# Exploring an antibody interface with a bacterial dehydratase

The target is a putative bacterial pterin-4-alpha-carbinolamine dehydratase: MNPLDVHTIQQSLENLEGWSYEDDQLRKQYQFGDFSEALAFIVRVGLEAEKESHHPELKNVYNRVEIRLNTHDVGDKVTEKDLRLAGKIDKILR

The starting binder is an antibody Fv: VH: EVQLQQSGTVLARPGTSVKMSCKASGYRFTIYLIHWVKQRPGQGLEWIGSIYPRRGKANYKQKFKGKAKLTAVTSASTAYMEVNSLTNEDSAVYYCTRQNSLGGLHYWGQGTLVTVSA VL: DIQMTQTTSSLSASLGDRVTIGCRASQDVDKYLNWYQQKPDGAVRLLIYYASKLASGVPSRFSGSGSGTHFSLTISNLEQEDIGTYFCHQSYGIIQTFGSGTKLEIK

Predicted complex (target, then binder):
């Protein structure tokens, strides 16, 4: 499993809604109607991450959530696992 | 491309209600906050409230609680605002606008002019 | 509610000038501060979001800075089309607020 180059990441981001590539991470922010909706989303993200055996960095303040993805095993760089999980996360809110 | 199309001008009498619409297209309607903004003639922008269409959860500035009601019909990709018990102070242009994830209101409807007169 | 203060209500400047418009929040809003332009015909557009990010299609002569409670919008090389009213807006809280606006005129 190897880190993806920036060009490949940027092309893949064209197929993902609202994800950016920053500081060797895929990132997406969310604002929900309230804390309860944000927390429910975080729980569903966690369940999906467990299925994929690949876990995000999660931050939550009030109705805001930020998700950051990279792969620790390759020196905290973005891999195909990160892109796959990002796609699965997008489907949670469908 | 993202578009917000608002309903047309309303001429209303005091004491009645008006319900205006904001039809969204070009994006996944259910997962972005829709905000409503009031502007009286010659005045600044005043935030009314927001709605999260997926769950219908709305939040209001205190002065608009009980005065404005925000709803959304996800199957029609349309947000609504109803303003009740109309007075002259409700004569304004009302905008709907969509918030992106970092908080900016990136897309604005063209506005709905409401005029309240006897 | 978080109060947004724009102390300058109107401002007059010449073509080519550098103009700076200030905005203060009554409490810390992090970088959740946005700037809008309203043209004389009433059209509103986003210029800057998240304190300093340039919105799509906005000329690079517009820039934003600040965090926490003090923010500014800078317009370099002022052009005739920049006539309008400029509003700051905090999107930190669930309840959001706008500043009262700064009207910009070109002399």
């Amino acid at each position: 499993m190897n880190p993806l180059d920036v060009h490949t990441i940027q092309q893949s981001l064209e197929n993902l809604e609202g994800w950016s590539y920053e500081d060797d991470q895929l990132r997406k922010q969310y604002q929900f109607g309230d804390f309860s909706e944000a927390l429910a989303f975080i729980v569903r993200v966690g369940l999906e991450a467990e299925k994929e055996s690949h876990h995000p960095e999660l931050k939550n303040v009030y109705n805001r959530v930020e998700i950051r993805l990279n792969t620790h095993d390759v020196g905290d760089k973005v891999t195909e696992k990160d892109l796959r999980l990002a796609g699965k996360i997008d489907k949670i809110l469908r | 491309e993202v578009q917000l199309q608002q309903s047309g001008t309303v001429l209303a009498r005091p004491g009645t209600s008006v319900k205006m619409s904001c039809k969204a297209s070009g994006y996944r309607f259910t997962i972005y906050l829709i905000h409503w903004v009031k502007q009286r003639p010659g005045q600044g922008l005043e935030w009314i409230g927001s709605i999260y269409p997926r769950r219908g959860k709305a939040n209001y500035k205190q002065k608009f609680k009980g005065k404005a009601k925000l709803t959304a019909v996800t199957s029609a990709s349309t947000a609504y605002m109803e303003v009740n018990s109309l007075t002259n102070e409700d004569s304004a242009v009302y905008y709907c606008t969509r918030q992106n994830s970092l908080g900016g209101l990136h897309y604005w409807g063209q506005g709905t002019l409401v005029t309240v007169s006897a | 509610d978080i109060q947004m203060t724009q102390t300058t209500s109107s401002l007059s400047a010449s073509l080519g000038d550098r103009v700076t418009i200030g905005c203060r929040a009554s409490q810390d809003v992090d970088k959740y501060l946005n700037w809008y332009q309203q043209k004389p015909d009433g059209a509103v557009r986003l210029l800057i979001y998240y304190a300093s990010k340039l919105a799509s299609g906005v000329p690079s002569r517009f820039s934003g800075s600040g965090s926490g409670t003090h923010f500014s919008l800078t317009i370099s090389n002022l052009e005739q089309e920049d006539i309008g009213t400029y509003f700051c807006h905090q999107s930190y809280g669930i309840i959001q607020t706008f500043g009262s606006g700064t009207k910009l005129e070109i002399k």

The site spans the target's strand residues Gln29, Gln31 and Arg64, helix residues Glu37 and Asp90, and loop residues including Glu17, Phe32, Gly33, Tyr62 and Leu93. The antibody's heavy chain covers most of it, while the light chain meets Tyr62 and Arg64. Antibody residues are labelled heavy or light and numbered sequentially along each chain. All structures and shifts in binding here are computed predictions, not measurements.

## Aspartate in place of heavy Arg28 and Leu33

What do two acidic side chains do in CDR-H1?

Prediction: Affinity is predicted to be much lower than at the start. Heavy Arg28 normally hydrogen-bonds to the backbone of target Asp90, and heavy Leu33 rests against target Gln31. Aspartate offers neither arginine's hydrogen-bond donors nor leucine's nonpolar surface, but this design has no reliable pose, and either change could be responsible.

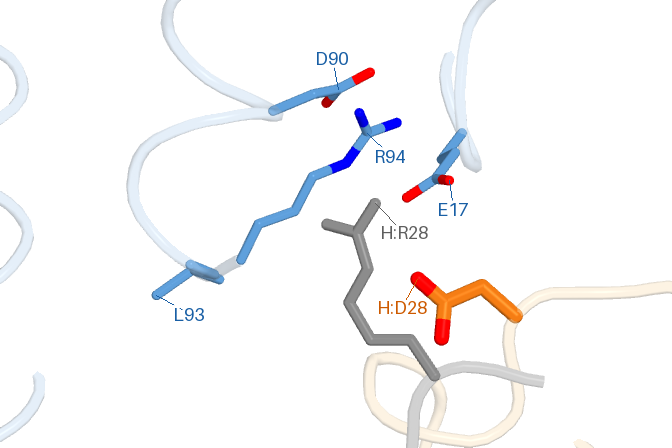
Aspartate (orange) in place of heavy Arg28 (gray), with target Glu17, Asp90, Leu93 and Arg94 (blue). Throughout, dashed lines are the polar contacts of just the one model drawn; the text follows the consensus of the predictions, so the two can differ.

## Phenylalanine in place of light Tyr32

What happens when this CDR-L1 ring has no hydroxyl?

Prediction: Predicted affinity is lower. The tyrosine lies against target Arg64, a contact phenylalanine could in principle keep. The new complex is uncertain, so the contacts leave the drop unexplained.

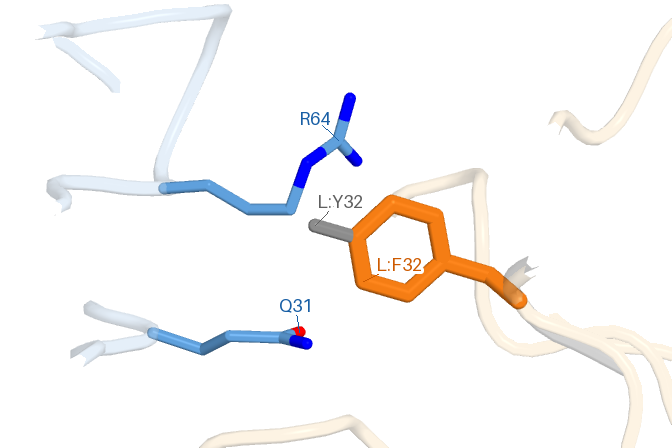
Phenylalanine in place of light Tyr32, overlaid on the earlier pose beside target Gln31 and Arg64.

## Valine in place of heavy Leu33

How does a shorter nonpolar residue fare in CDR-H1?

Prediction: Valine lowers predicted affinity. It may fall short of target Gln31, which leucine touches, though no dependable pose emerges to confirm this.

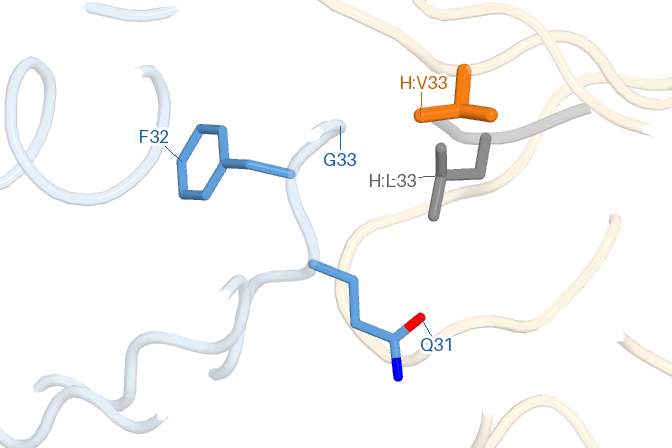
Valine in place of heavy Leu33, with target Gln31, Phe32 and Gly33.

## Asparagine in place of light Tyr92

What if a small amide replaces this CDR-L3 ring?

Prediction: Predicted affinity is higher, and this design becomes the running best. Tyrosine's packing against target Tyr62 and Arg64 disappears, but asparagine keeps the backbone hydrogen bond to Arg64 and adds one from its side chain.

Elsewhere, light Tyr32 gains a hydrogen bond to target Arg64, heavy Arg54 bonds to the backbone of target Leu93, and light Ile94 meets target Asn63. Heavy Tyr32 and Ser101 lose bonds to target Glu17 and Gln29, respectively. The benefit may come from this wider adjustment.

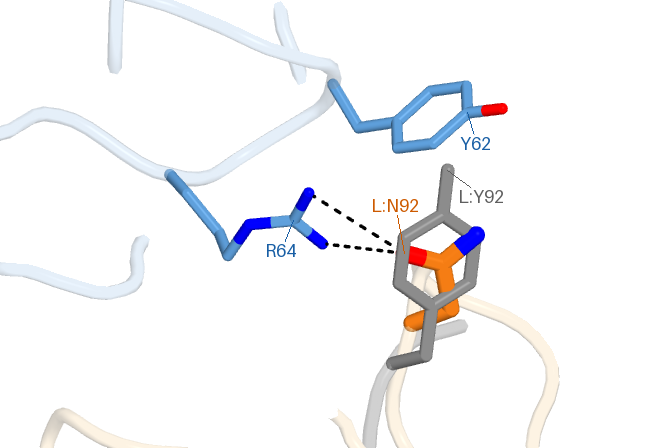
Asparagine in place of light Tyr92, with target Tyr62 and Arg64.

## Leucine in place of heavy Ser101, serine in place of heavy Leu102

What comes of swapping these CDR-H3 neighbours?

Prediction: Predicted affinity is about level, so the swap is not kept. Both original residues lean on target Gln29. In a shifted pose, heavy Leu101 reaches the nonpolar target residues Phe32 and Leu93, while the backbone of heavy Ser102 bonds to target Gln29. A salt bridge forms between heavy Arg55 and target Asp34, but another breaks between heavy Arg28 and target Glu17. Gains and losses appear to cancel.

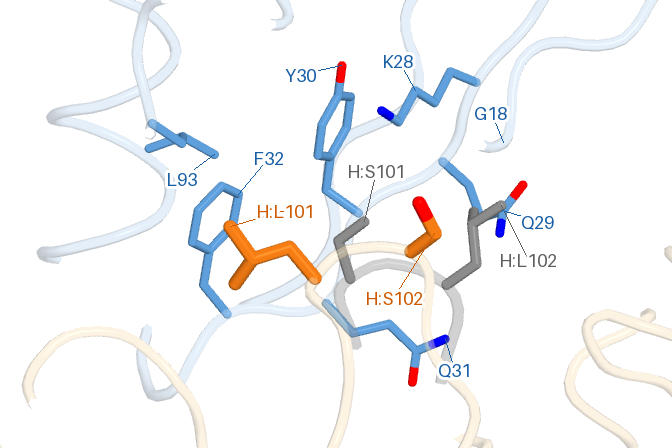
Leucine and serine in place of heavy Ser101 and Leu102, with the old binder overlaid on the new pose near target Gln29, Gln31, Phe32 and Leu93.

## Threonine in place of heavy Leu33

Does a small polar residue suit this CDR-H1 position?

Prediction: This design has much lower predicted affinity than the running best. Threonine is short and branched like valine, and may likewise miss leucine's contact with target Gln31. Its own contacts cannot be assigned reliably.

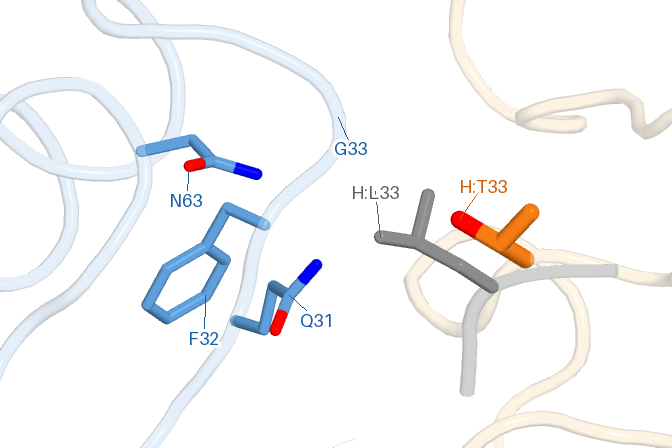
Threonine in place of heavy Leu33, with target Gln31, Phe32, Gly33 and Asn63.

## Valine in place of light Gly93

What does adding a side chain here do to CDR-L3?

Prediction: Predicted affinity is far lower. Glycine only grazes target Tyr62, Asn63 and Arg64, and with valine the antibody finds no convincing placement. The loop may need glycine's small size or its unusual backbone freedom.

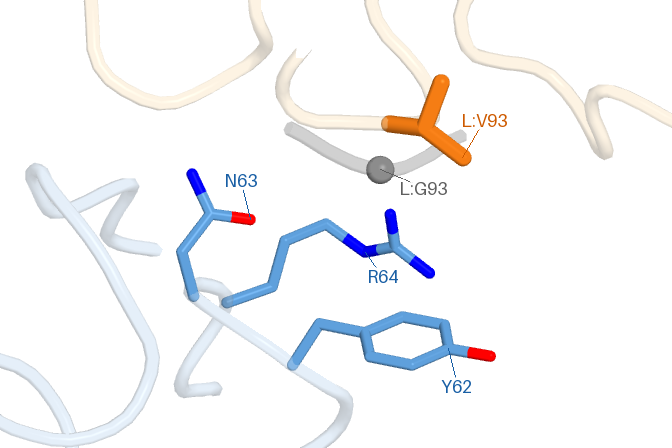
Valine in place of light Gly93, with target Tyr62, Asn63 and Arg64.

## Glutamine in place of heavy Leu33

How does a longer polar side chain compare with leucine?

Prediction: Glutamine gives much lower predicted affinity. Its amide could in theory hydrogen-bond to target Gln31, but no trustworthy pose results. Length alone seems unable to replace leucine's packing there.

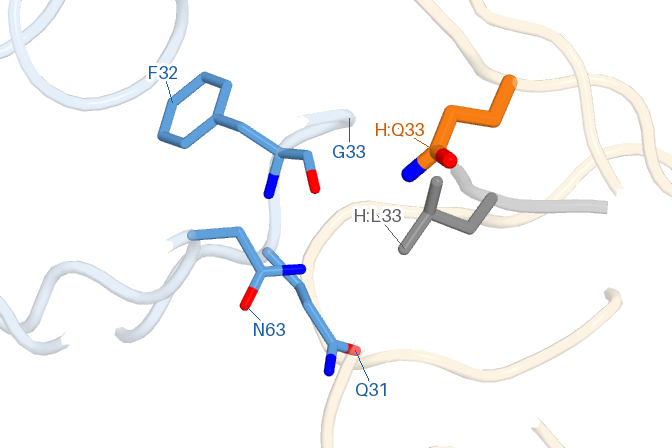
Glutamine in place of heavy Leu33, with target Gln31, Phe32, Gly33 and Asn63.

## Tryptophan in place of heavy Arg28, methionine in place of heavy Tyr52

What if CDR-H1 takes on an aromatic residue and CDR-H2 a flexible one?

Prediction: Together they leave predicted affinity far lower. In the running best, heavy Arg28 forms a salt bridge with target Glu17 and touches the like-charged Arg94, while heavy Tyr52 covers target Phe32 and Gly33. Losing the charge or the flat ring could each be costly, but the new arrangement is unresolved and neither change is isolated.

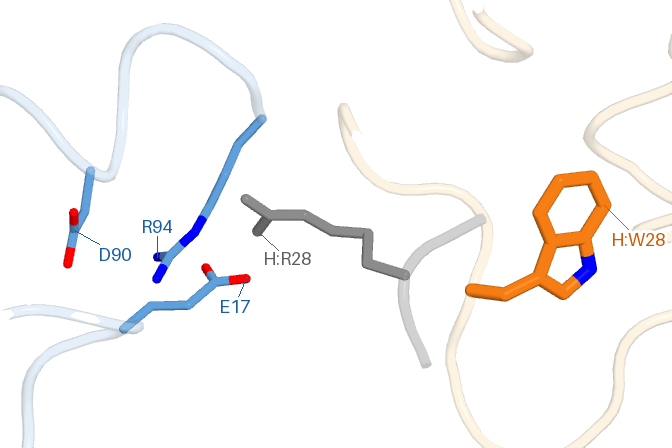
Tryptophan in place of heavy Arg28, overlaid on the earlier pose with target Glu17, Asp90 and Arg94.

## Glutamate in place of light Ser91

How does a longer, acidic residue behave in CDR-L3?

Prediction: Predicted affinity is higher, and glutamate joins light Asn92 in the running best. Serine only brushes target Arg64. Glutamate hydrogen-bonds to target Gln31 and, through its backbone, to Arg64. Its reach and its ability to accept a bond from an amide plausibly help.

Heavy Arg28 also regains its bond to the backbone of target Asp90. CDR-H3 gives up packing on target Gln29 and a bond to Gln31, as heavy Ser101 settles against target Gly18 and pairs backbones with Gln29.

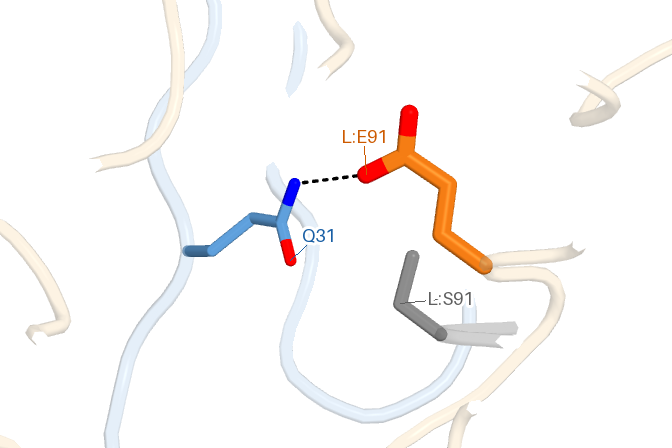
Glutamate in place of light Ser91, with target Gln31.

## Phenylalanine in place of heavy Ile31

What does a larger hydrophobic residue do at this CDR-H1 position?

Prediction: The result is much lower predicted affinity. Isoleucine sits against target Leu93, whereas phenylalanine holds no consistent contact. Heavy Arg28 also loses target Glu17 and Asp90, and heavy Lys57 leaves target Asp34, suggesting that the ring disturbs the wider fit.

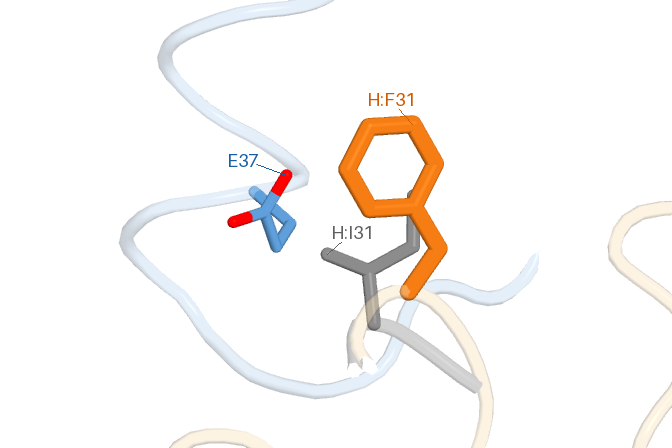
Phenylalanine in place of heavy Ile31, with the old binder overlaid on the new pose and target Glu37 shown.

## Alanine in place of heavy Ser101, tyrosine in place of heavy Gly103

What follows from trimming one CDR-H3 residue and enlarging another?

Prediction: Predicted affinity is far lower. Heavy Gly103 scarcely meets target Gln29, while tyrosine spreads over target Gln29, Tyr30, Gln31 and Arg64. However, the antibody sits differently, and serine's bonds to target Gly18 and Gln29 give way to alanine's backbone bond with Gln31. Extra local contact need not improve a whole interface, though neither change can be blamed alone.

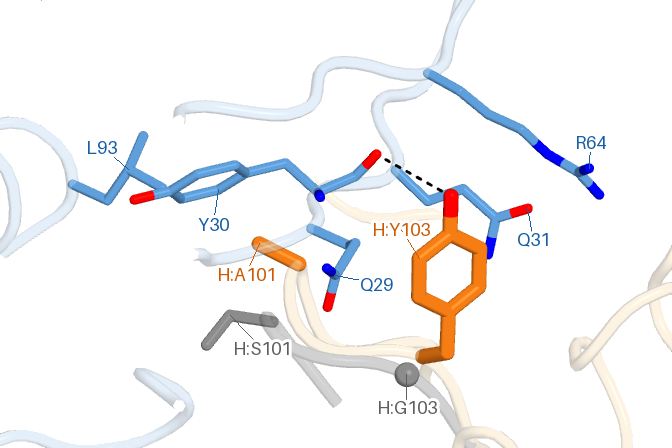
Alanine and tyrosine in place of heavy Ser101 and Gly103, with the old binder overlaid on the new pose near target Gln29, Tyr30, Gln31 and Arg64.

## Isoleucine in place of heavy Leu33

Does it matter where this side chain branches?

Prediction: Affinity is predicted to be lower. The pose changes, and isoleucine touches target Gly33 instead of Gln31. Since the two isomers share size and nonpolar character, leucine's shape probably matters.

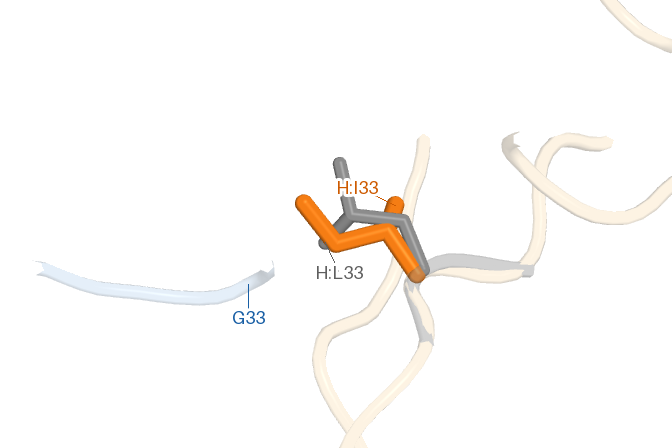
Isoleucine in place of heavy Leu33, with the old binder overlaid on the new pose beside target Gly33.

## Histidine in place of heavy Gln99, tyrosine in place of light Asn92

What if a ring enters CDR-H3 while CDR-L3 returns to tyrosine?

Prediction: The pair has higher predicted affinity, and both changes enter the running best. Heavy Gln99 only skims target Gln29 and Gln31, whereas histidine presses against Gln31. Light Asn92 by now has little contact with target Tyr62 and Arg64, whereas tyrosine lies on Val61 and Tyr62.

The rings may fill loosely occupied space, though their contributions cannot be separated. Asparagine's earlier advantage arose without light Glu91, so the preference at light position 92 may depend on its neighbours.

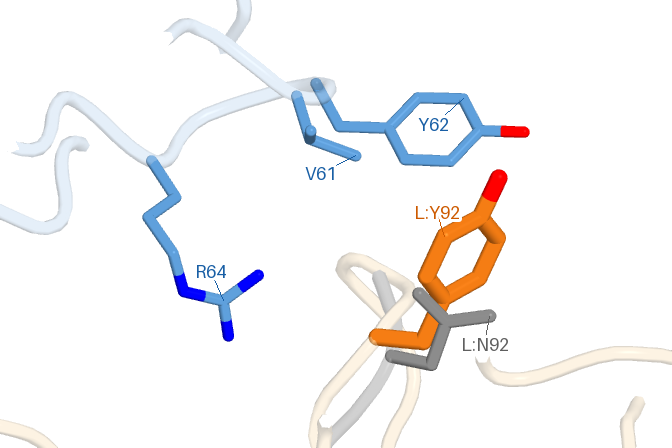
Tyrosine in place of light Asn92, with target Val61, Tyr62 and Arg64.

## Glycine in place of heavy Tyr52

How does CDR-H2 fare with no side chain here?

Prediction: Predicted affinity is much lower. Tyrosine spans target Phe32, Gly33 and Glu37, while glycine makes no lasting contact. Heavy Leu33 picks up target Phe32, and heavy Arg28 trades its bond to target Asp90 for contact with Arg94, but neither appears to make up for the ring.

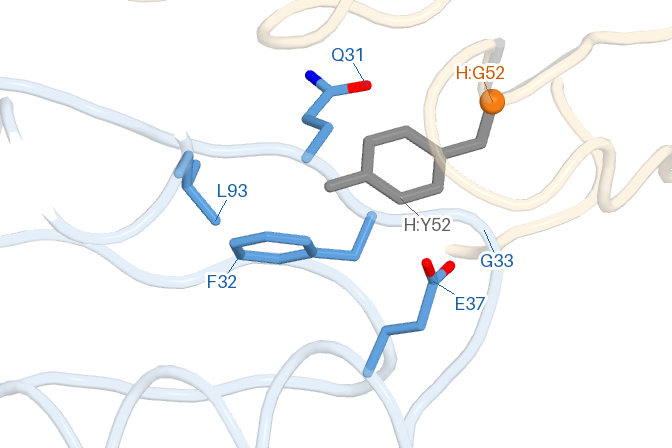
Glycine in place of heavy Tyr52, with target Gln31, Phe32, Gly33, Glu37 and Leu93.

## The final design

The best design overall has histidine in place of heavy Gln99 and glutamate in place of light Ser91, with light Tyr92 restored. Its interface is modelled with confidence, and its predicted affinity is much higher than the starting antibody's.

Its sequence is: VH: EVQLQQSGTVLARPGTSVKMSCKASGYRFTIYLIHWVKQRPGQGLEWIGSIYPRRGKANYKQKFKGKAKLTAVTSASTAYMEVNSLTNEDSAVYYCTRHNSLGGLHYWGQGTLVTVSA VL: DIQMTQTTSSLSASLGDRVTIGCRASQDVDKYLNWYQQKPDGAVRLLIYYASKLASGVPSRFSGSGSGTHFSLTISNLEQEDIGTYFCHQEYGIIQTFGSGTKLEIK

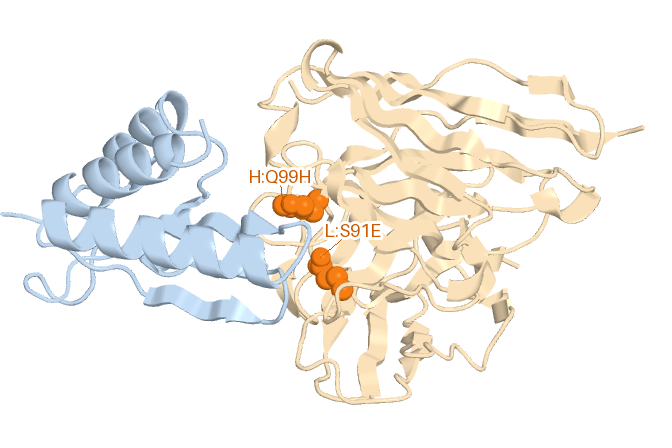
The final complex, with the target pale blue, the binder pale orange and the side chains that differ from the start as orange spheres.

## What this target wants from a binder

The predictions favor surrounding target Gln31 with packing from heavy Leu33 and His99 and a long hydrogen-bond acceptor at light position 91. They also favor an aromatic ring at heavy position 52 over target Phe32 and Gly33, isoleucine at heavy position 31 against target Leu93, and tyrosine at light position 32, which in the final model touches target Arg64 and hydrogen-bonds to Lys59 and Glu66. Light position 92 can take an amide or a ring, depending on context.

Around these, the final model pairs heavy Arg28 with target Glu17, heavy Arg55 with target Glu37, light Asp30 with target Lys59, and light Lys53 with target Glu22 and Asp23, although no design tests these salt bridges individually.

The predictions argue against replacing heavy Leu33, even with close relatives, removing the heavy Tyr52 ring, or adding bulk at heavy Ile31 or light Gly93. Tyrosine at heavy position 103 combined with alanine at 101 is also disfavored.